# Antibody side chains against ribonuclease VapC

The target is ribonuclease VapC from an Actinomycetes bacterium.

Target sequence: MKGLVLDASLALEWFSDAASPASLAKRALLDEHVVLVPHLWRFEVMNAVTVWLRRGAVTQAHASWLLTELLSLPFAVVEEGDPEAILGLAHEHRLTACDAAYLHVAMMSGEPLATLDRALHKAAIAVGVTCL

Starting antibody Fv, with VH and VL each numbered sequentially: VH: EVQLQQSGPELVKPGASVKMSCKASGYDFIFRYMHWVKQKPGQGLEWIGFIFPFRGRAKYNEKFKGKATLTSDKSSSTAYMELSSLTSKDSAVYYCARSLGLSFILAYWGQGTTLTVSS VL: DVLMTQTPLSLPVSLGDQASISCRSSQSLLNNYGYNFLEWYLQKPGQSPKLLIYKASERASGVPDRFSGSGSGTDFTLKISRVEAEDLGVYYCFQTYYFPLTFGGGTKLEIK

All structures here are predicted, and every effect on binding is computed from them rather than measured.

## Trial 1: VL Y35D + F37Y

VL Y35 in CDR-L1 lies against target R55 and G56 and hydrogen-bonds to the R55 backbone. Nearby VL F37 covers target G56, V58 and T59. With both mutated, predicted affinity decreases. VL Y37 gains a hydrogen bond to the target V58 backbone, but the short VL D35 hardly reaches the target. Lost aromatic coverage may outweigh the new bond.

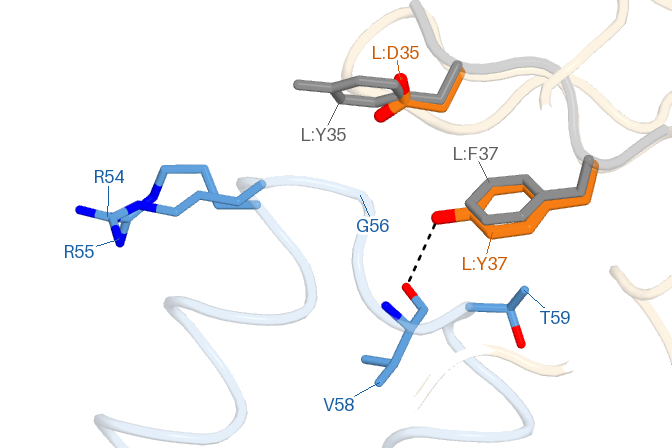
VL Y35D + F37Y beside target R55, G56, V58 and T59, with old side chains gray, new ones orange and target residues blue. These views use one predicted model apiece and draw its polar contacts as dashes; the text follows the consensus of the predictions, so the two can differ.

## Trial 2: VH G101D

VH G101 in CDR-H3 hydrogen-bonds to target D17 through its backbone. Aspartate here is predicted to be advantageous and enters the working design. It keeps that bond, adds one to the D17 backbone and rests against D17, while VH R32 gains bonds to the backbone of target W14 and F15. This richer network apparently outweighs having like charges close together.

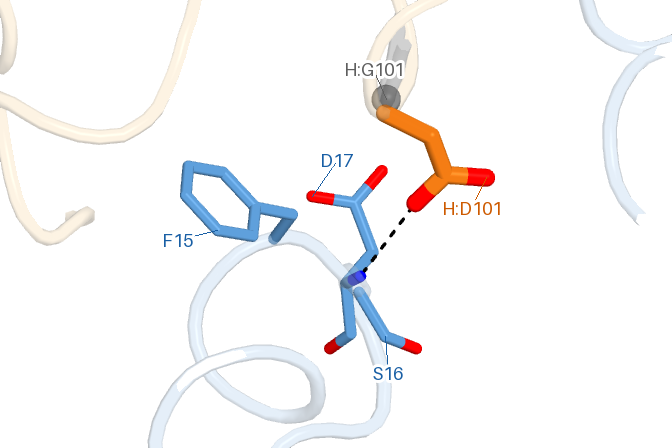
VH G101D with target F15, S16 and D17.

## Trial 3: VH R32K

VH R32 in CDR-H1 forms a salt bridge with target D17 and bonds to the backbone of W14, F15 and S16. Lysine is predicted to be tolerated, but brings no gain and is not kept. It retains the salt bridge and the F15 bond, suggesting that the other backbone bonds are dispensable.

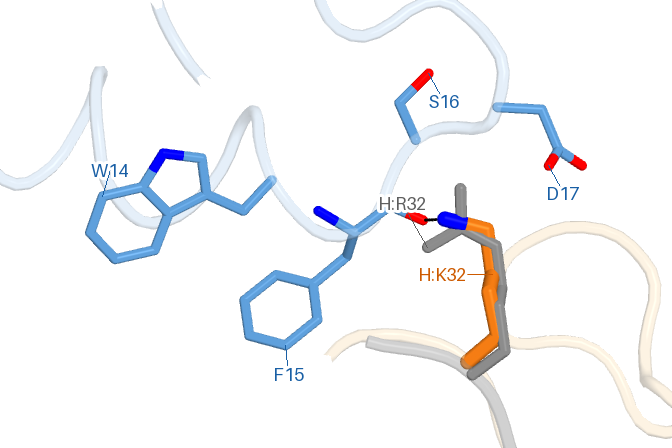
VH R32K with target W14, F15, S16 and D17.

## Trial 4: VH F50L + F54Y

In CDR-H2, VH F50 touches target W65, and VH F54 sits among target F15, L30 and L73. The pair scores below the working design. VH L50 still meets W65, VH Y54 trades F15 for P74, and VH F52 loses target W65 and L66. A looser fit on this hydrophobic surface could be responsible, through either mutation.

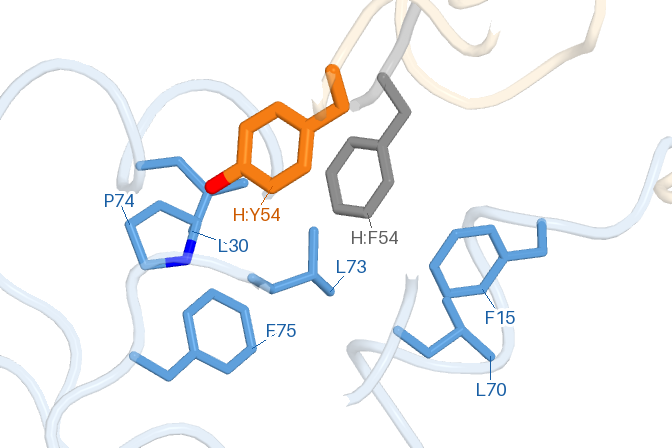
VH F54Y with target F15, L30, L73 and P74.

## Trial 5: VH R32K + L102V

Lysine again replaces VH R32 beside target D17, now with a mutation at VH L102, whose side chain contacts target F15, W52 and L66. Predicted affinity increases, and both mutations are carried forward. VH V102 exchanges L66 for V58 and preserves a backbone hydrogen bond to target H62. Because R32K alone made no difference, valine probably supplies the gain, perhaps by fitting this hydrophobic site more neatly.

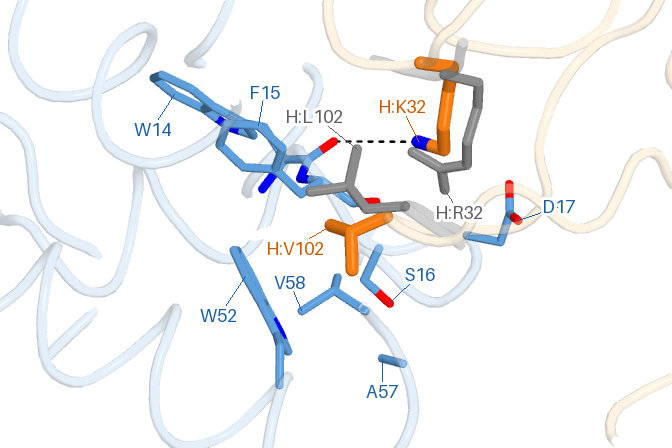
VH R32K + L102V with target W14, F15, D17, W52 and V58.

## Trial 6: VH F50Y + VL Y33P

VH F50 rests on target W65, and VL Y33 in CDR-L1 lies across target L53 and R54. This variant ranks far worse. VH Y50 maintains the W65 contact, whereas VL P33 only grazes its partners. Proline removes a broad ring and constrains the loop, making it the likelier cause, although neither mutation is tested alone.

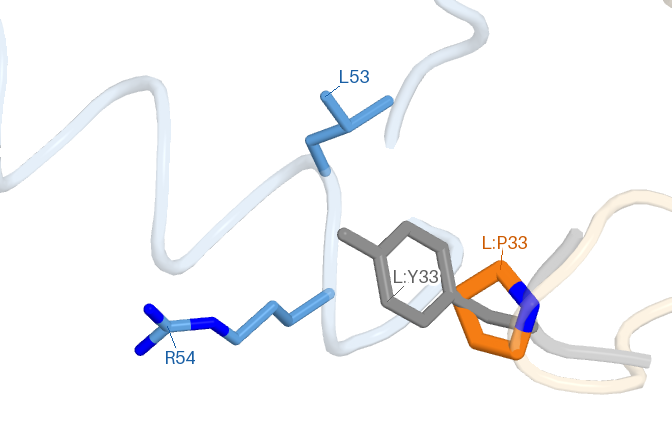
VL Y33P with target L53 and R54.

## Trial 7: VH R57L + D101L

VH R57 in CDR-H2 forms a salt bridge with target E69, and VH D101 bonds to target D17. With leucine at both positions, predicted affinity decreases sharply. VH L57 touches target W65 and E69, while VH L101 leaves D17 for F15 and H62. VH Y33 also loses target H62. The new contacts seem a poor exchange for the polar ones.

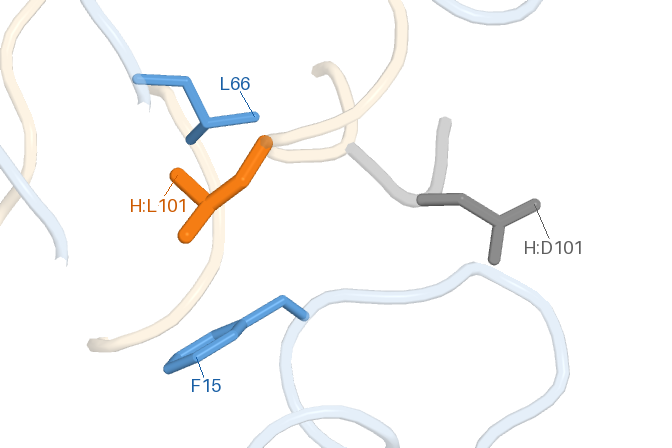
VH D101L with target F15 and L66, the old binder overlaid on the new pose.

## Trial 8: VH R55H + V102Q

VH R55 in CDR-H2 also pairs with target E69, while VH V102 nestles against target F15, W52 and V58. The combination is predicted to be severely damaging. VH H55 bonds to the E69 backbone but forms no salt bridge, and VH Q102 loses F15 and V58. Both the missing charge and a polar amide in a hydrophobic site are plausible costs.

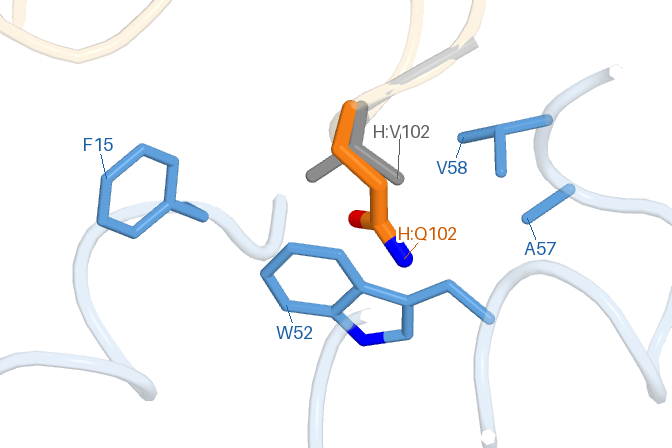
VH V102Q with target F15, W52, A57 and V58.

## Trial 9: VH K59R

VH K59 lies alongside target W65. Arginine scores below the working design. It keeps the positive charge and touches the same tryptophan, so the contacts do not explain the decline.

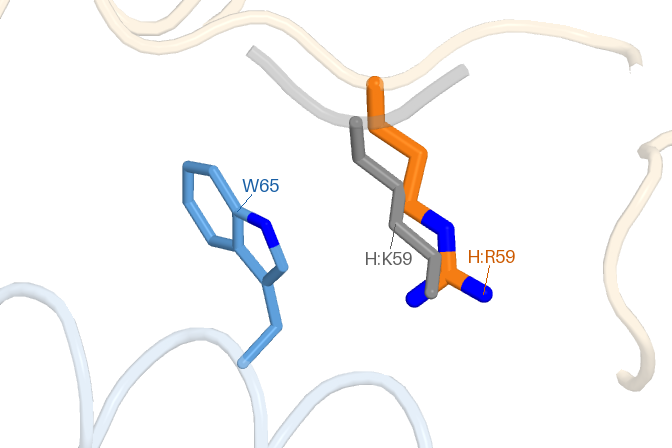
VH K59R with target W65.

## Trial 10: VH S103D

VH S103 in CDR-H3 only brushes target A57 and H62. Aspartate ranks far worse. It remains just as peripheral, but VH D101 loses its backbone bond to target D17, and VH V102 loses target V58. An extra negative charge may unsettle the loop that positions these neighbours.

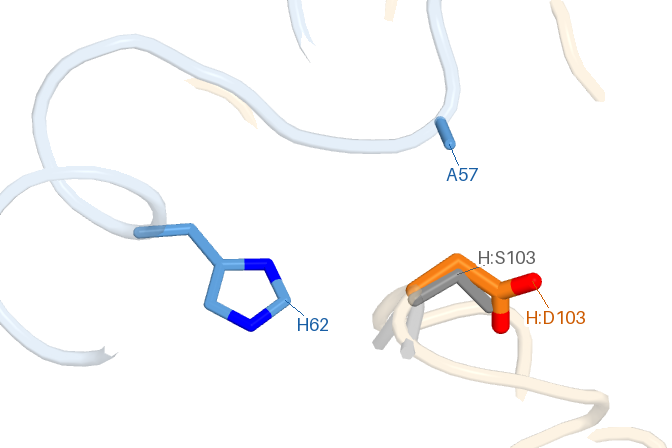
VH S103D with target A57 and H62.

## Trial 11: VH Y33L + VL T96K

VH Y33 in CDR-H1 hydrogen-bonds to target H62 and leans on both H62 and W65. VL T96 in CDR-L3 scarcely meets target T59. Mutating both brings a large decrease in predicted affinity. VH L33 retains only W65, and although VL K96 reaches H62, VH V102 loses its bond to that histidine. The original arrangement around H62 appears hard to replace.

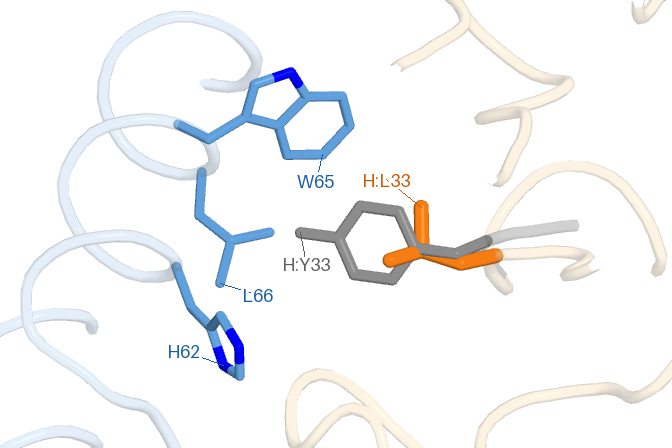
VH Y33L with target H62, W65 and L66.

## Trial 12: VH R55N + VL Y97W

VH R55 touches target S72 as well as pairing with E69, and VL Y97 in CDR-L3 contacts target T59. Together the mutations are predicted to be damaging. VL W97 still meets T59, but VH N55 offers E69 only a neutral hydrogen bond. As in trial 8, the lost salt bridge is a likely contributor, though a second mutation again clouds the comparison.

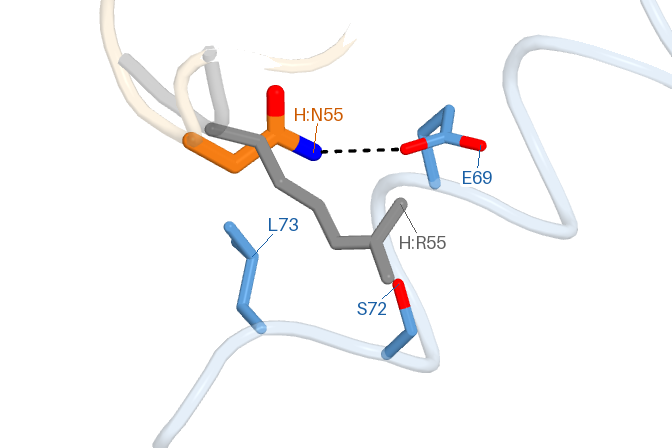
VH R55N with target E69, S72 and L73.

## Trial 13: VH R57L

Here VH R57, the other salt-bridge partner of target E69, is mutated alone. Predicted affinity decreases. Leucine still touches E69 but cannot balance its charge, which suggests that proximity alone is insufficient. The steeper fall in trial 7 implies that VH D101L carried a cost of its own.

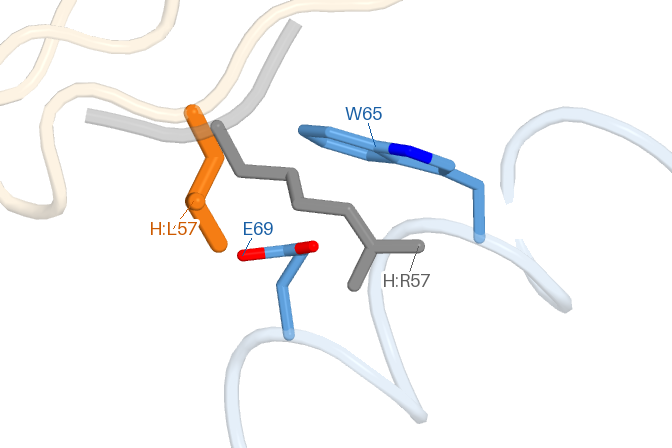
VH R57L with target W65 and E69.

## Trial 14: VH F50E + R98H

VH F50 contacts target W65, and VH R98 at the base of CDR-H3 forms a salt bridge with target D17. The variant scores far below the working design. VH E50 leaves W65 to hydrogen-bond with target H62, and VH H98 makes no lasting target contact. Giving up both an aromatic contact and a charge pair probably outweighs the new bond.

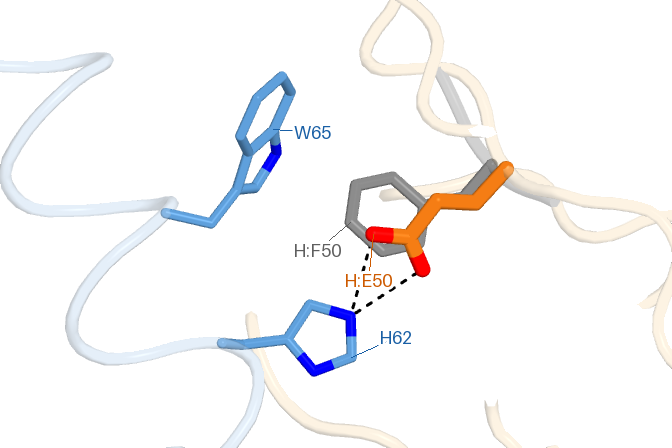
VH F50E with target H62 and W65.

## Trial 15: VH I30A + VL N31D

VH I30 in CDR-H1 touches target R27, while VL N31 in CDR-L1 makes only glancing contact with target L53. The pair ranks better and joins the working design. Both new residues keep the same partners, so their own contacts offer no explanation. Elsewhere, VH K32, VL Y35 and VL K55 gain hydrogen bonds to the backbone of target S16, R55 and G56, respectively. The loops may sit more favorably, but neither mutation can be credited separately.

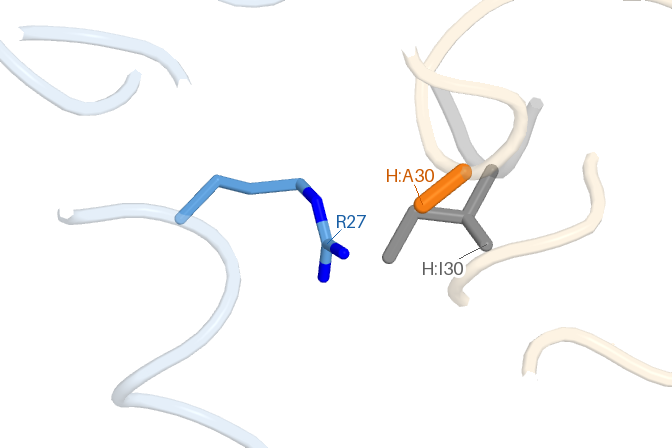
VH I30A with target R27.

## Trial 16: VH F52Q + R57Y

VH F52 in CDR-H2 spans target F15 and W65, and VH R57 pairs with target E69. Replacing both is predicted to be strongly damaging. VH Q52 abandons the aromatic residues to hydrogen-bond with E69. VH Y57 touches target W65, E69 and S72 but makes no salt bridge, and VH K32 loses its own with target D17. Neutral contacts again seem unable to replace charge pairs, and the lost ring may add to the cost.

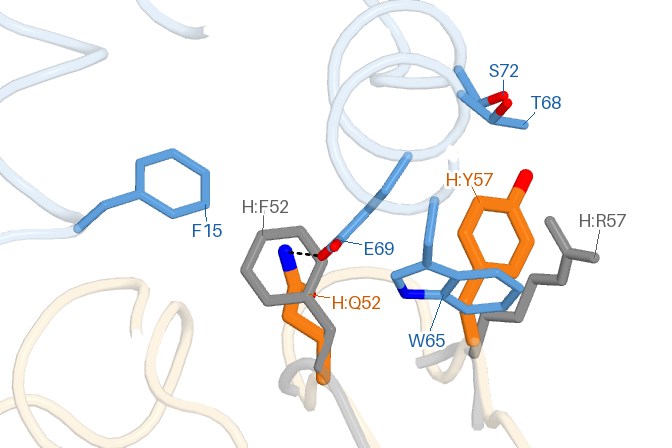
VH F52Q + R57Y with target F15, W65, E69 and S72.

## Trial 17: VL Y97F

VL Y97 rests against target T59. Predicted affinity is essentially unchanged with phenylalanine, and the working design keeps tyrosine. The ring still meets T59, so the hydroxyl appears to contribute little.

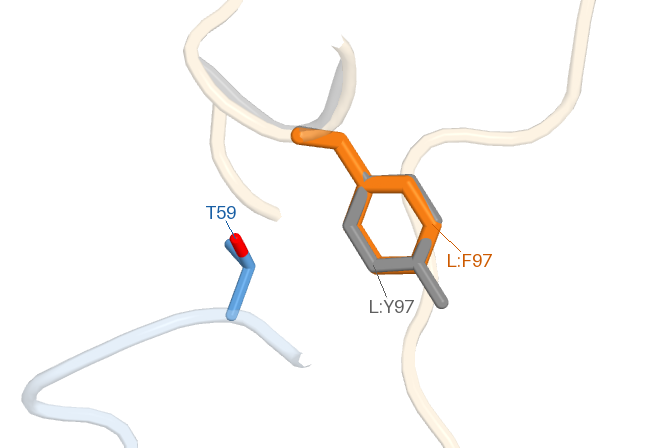
VL Y97F with target T59.

## The resulting design

The best design carries VH I30A + R32K + G101D + L102V and VL N31D. It ranks far better than the start, and its interface is predicted with confidence.

Final sequence: VH: EVQLQQSGPELVKPGASVKMSCKASGYDFAFKYMHWVKQKPGQGLEWIGFIFPFRGRAKYNEKFKGKATLTSDKSSSTAYMELSSLTSKDSAVYYCARSLDVSFILAYWGQGTTLTVSS VL: DVLMTQTPLSLPVSLGDQASISCRSSQSLLDNYGYNFLEWYLQKPGQSPKLLIYKASERASGVPDRFSGSGSGTDFTLKISRVEAEDLGVYYCFQTYYFPLTFGGGTKLEIK

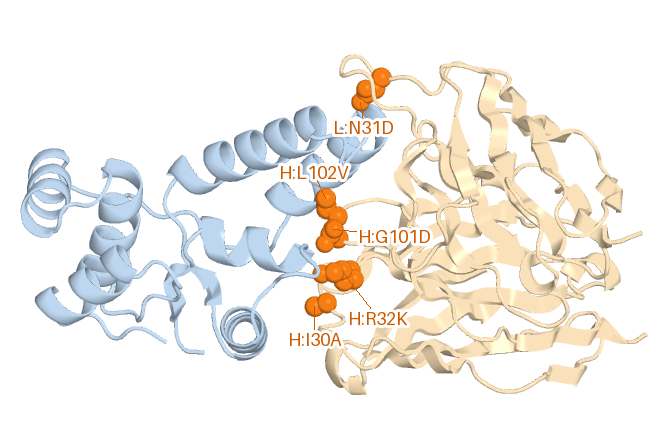
The whole final complex, with the target pale blue, the binder pale orange and side chains that differ from the start as orange spheres.

## What the predictions favor against VapC

The predictions favor positive partners for the target's acidic residues: arginine at VH 55 and 57 for E69, and arginine at VH 98 with lysine or arginine at VH 32 for D17. Aspartate suits VH 101, apparently through hydrogen bonding. VH D28 pairs with target R27 in both the starting and final models, but is never varied.

A compact hydrophobic residue, valine, is preferred at VH 102, against target F15, W52 and V58. Aromatic rings cover much of the rest: VH Y33 at target H62 and W65, VH F50, F52 and F54 across W65, F15, L30 and L73, and VL Y33, Y35 and F37 along target L53 to T59. Evidence for these rings comes from paired mutations, so their individual importance is uncertain. VL 97 accepts tyrosine or phenylalanine, and VH A30 with VL D31 is favored as a pair.

The models argue against removing salt bridges, exchanging interface rings for small or polar side chains, and placing arginine at VH 59 or aspartate at VH 103.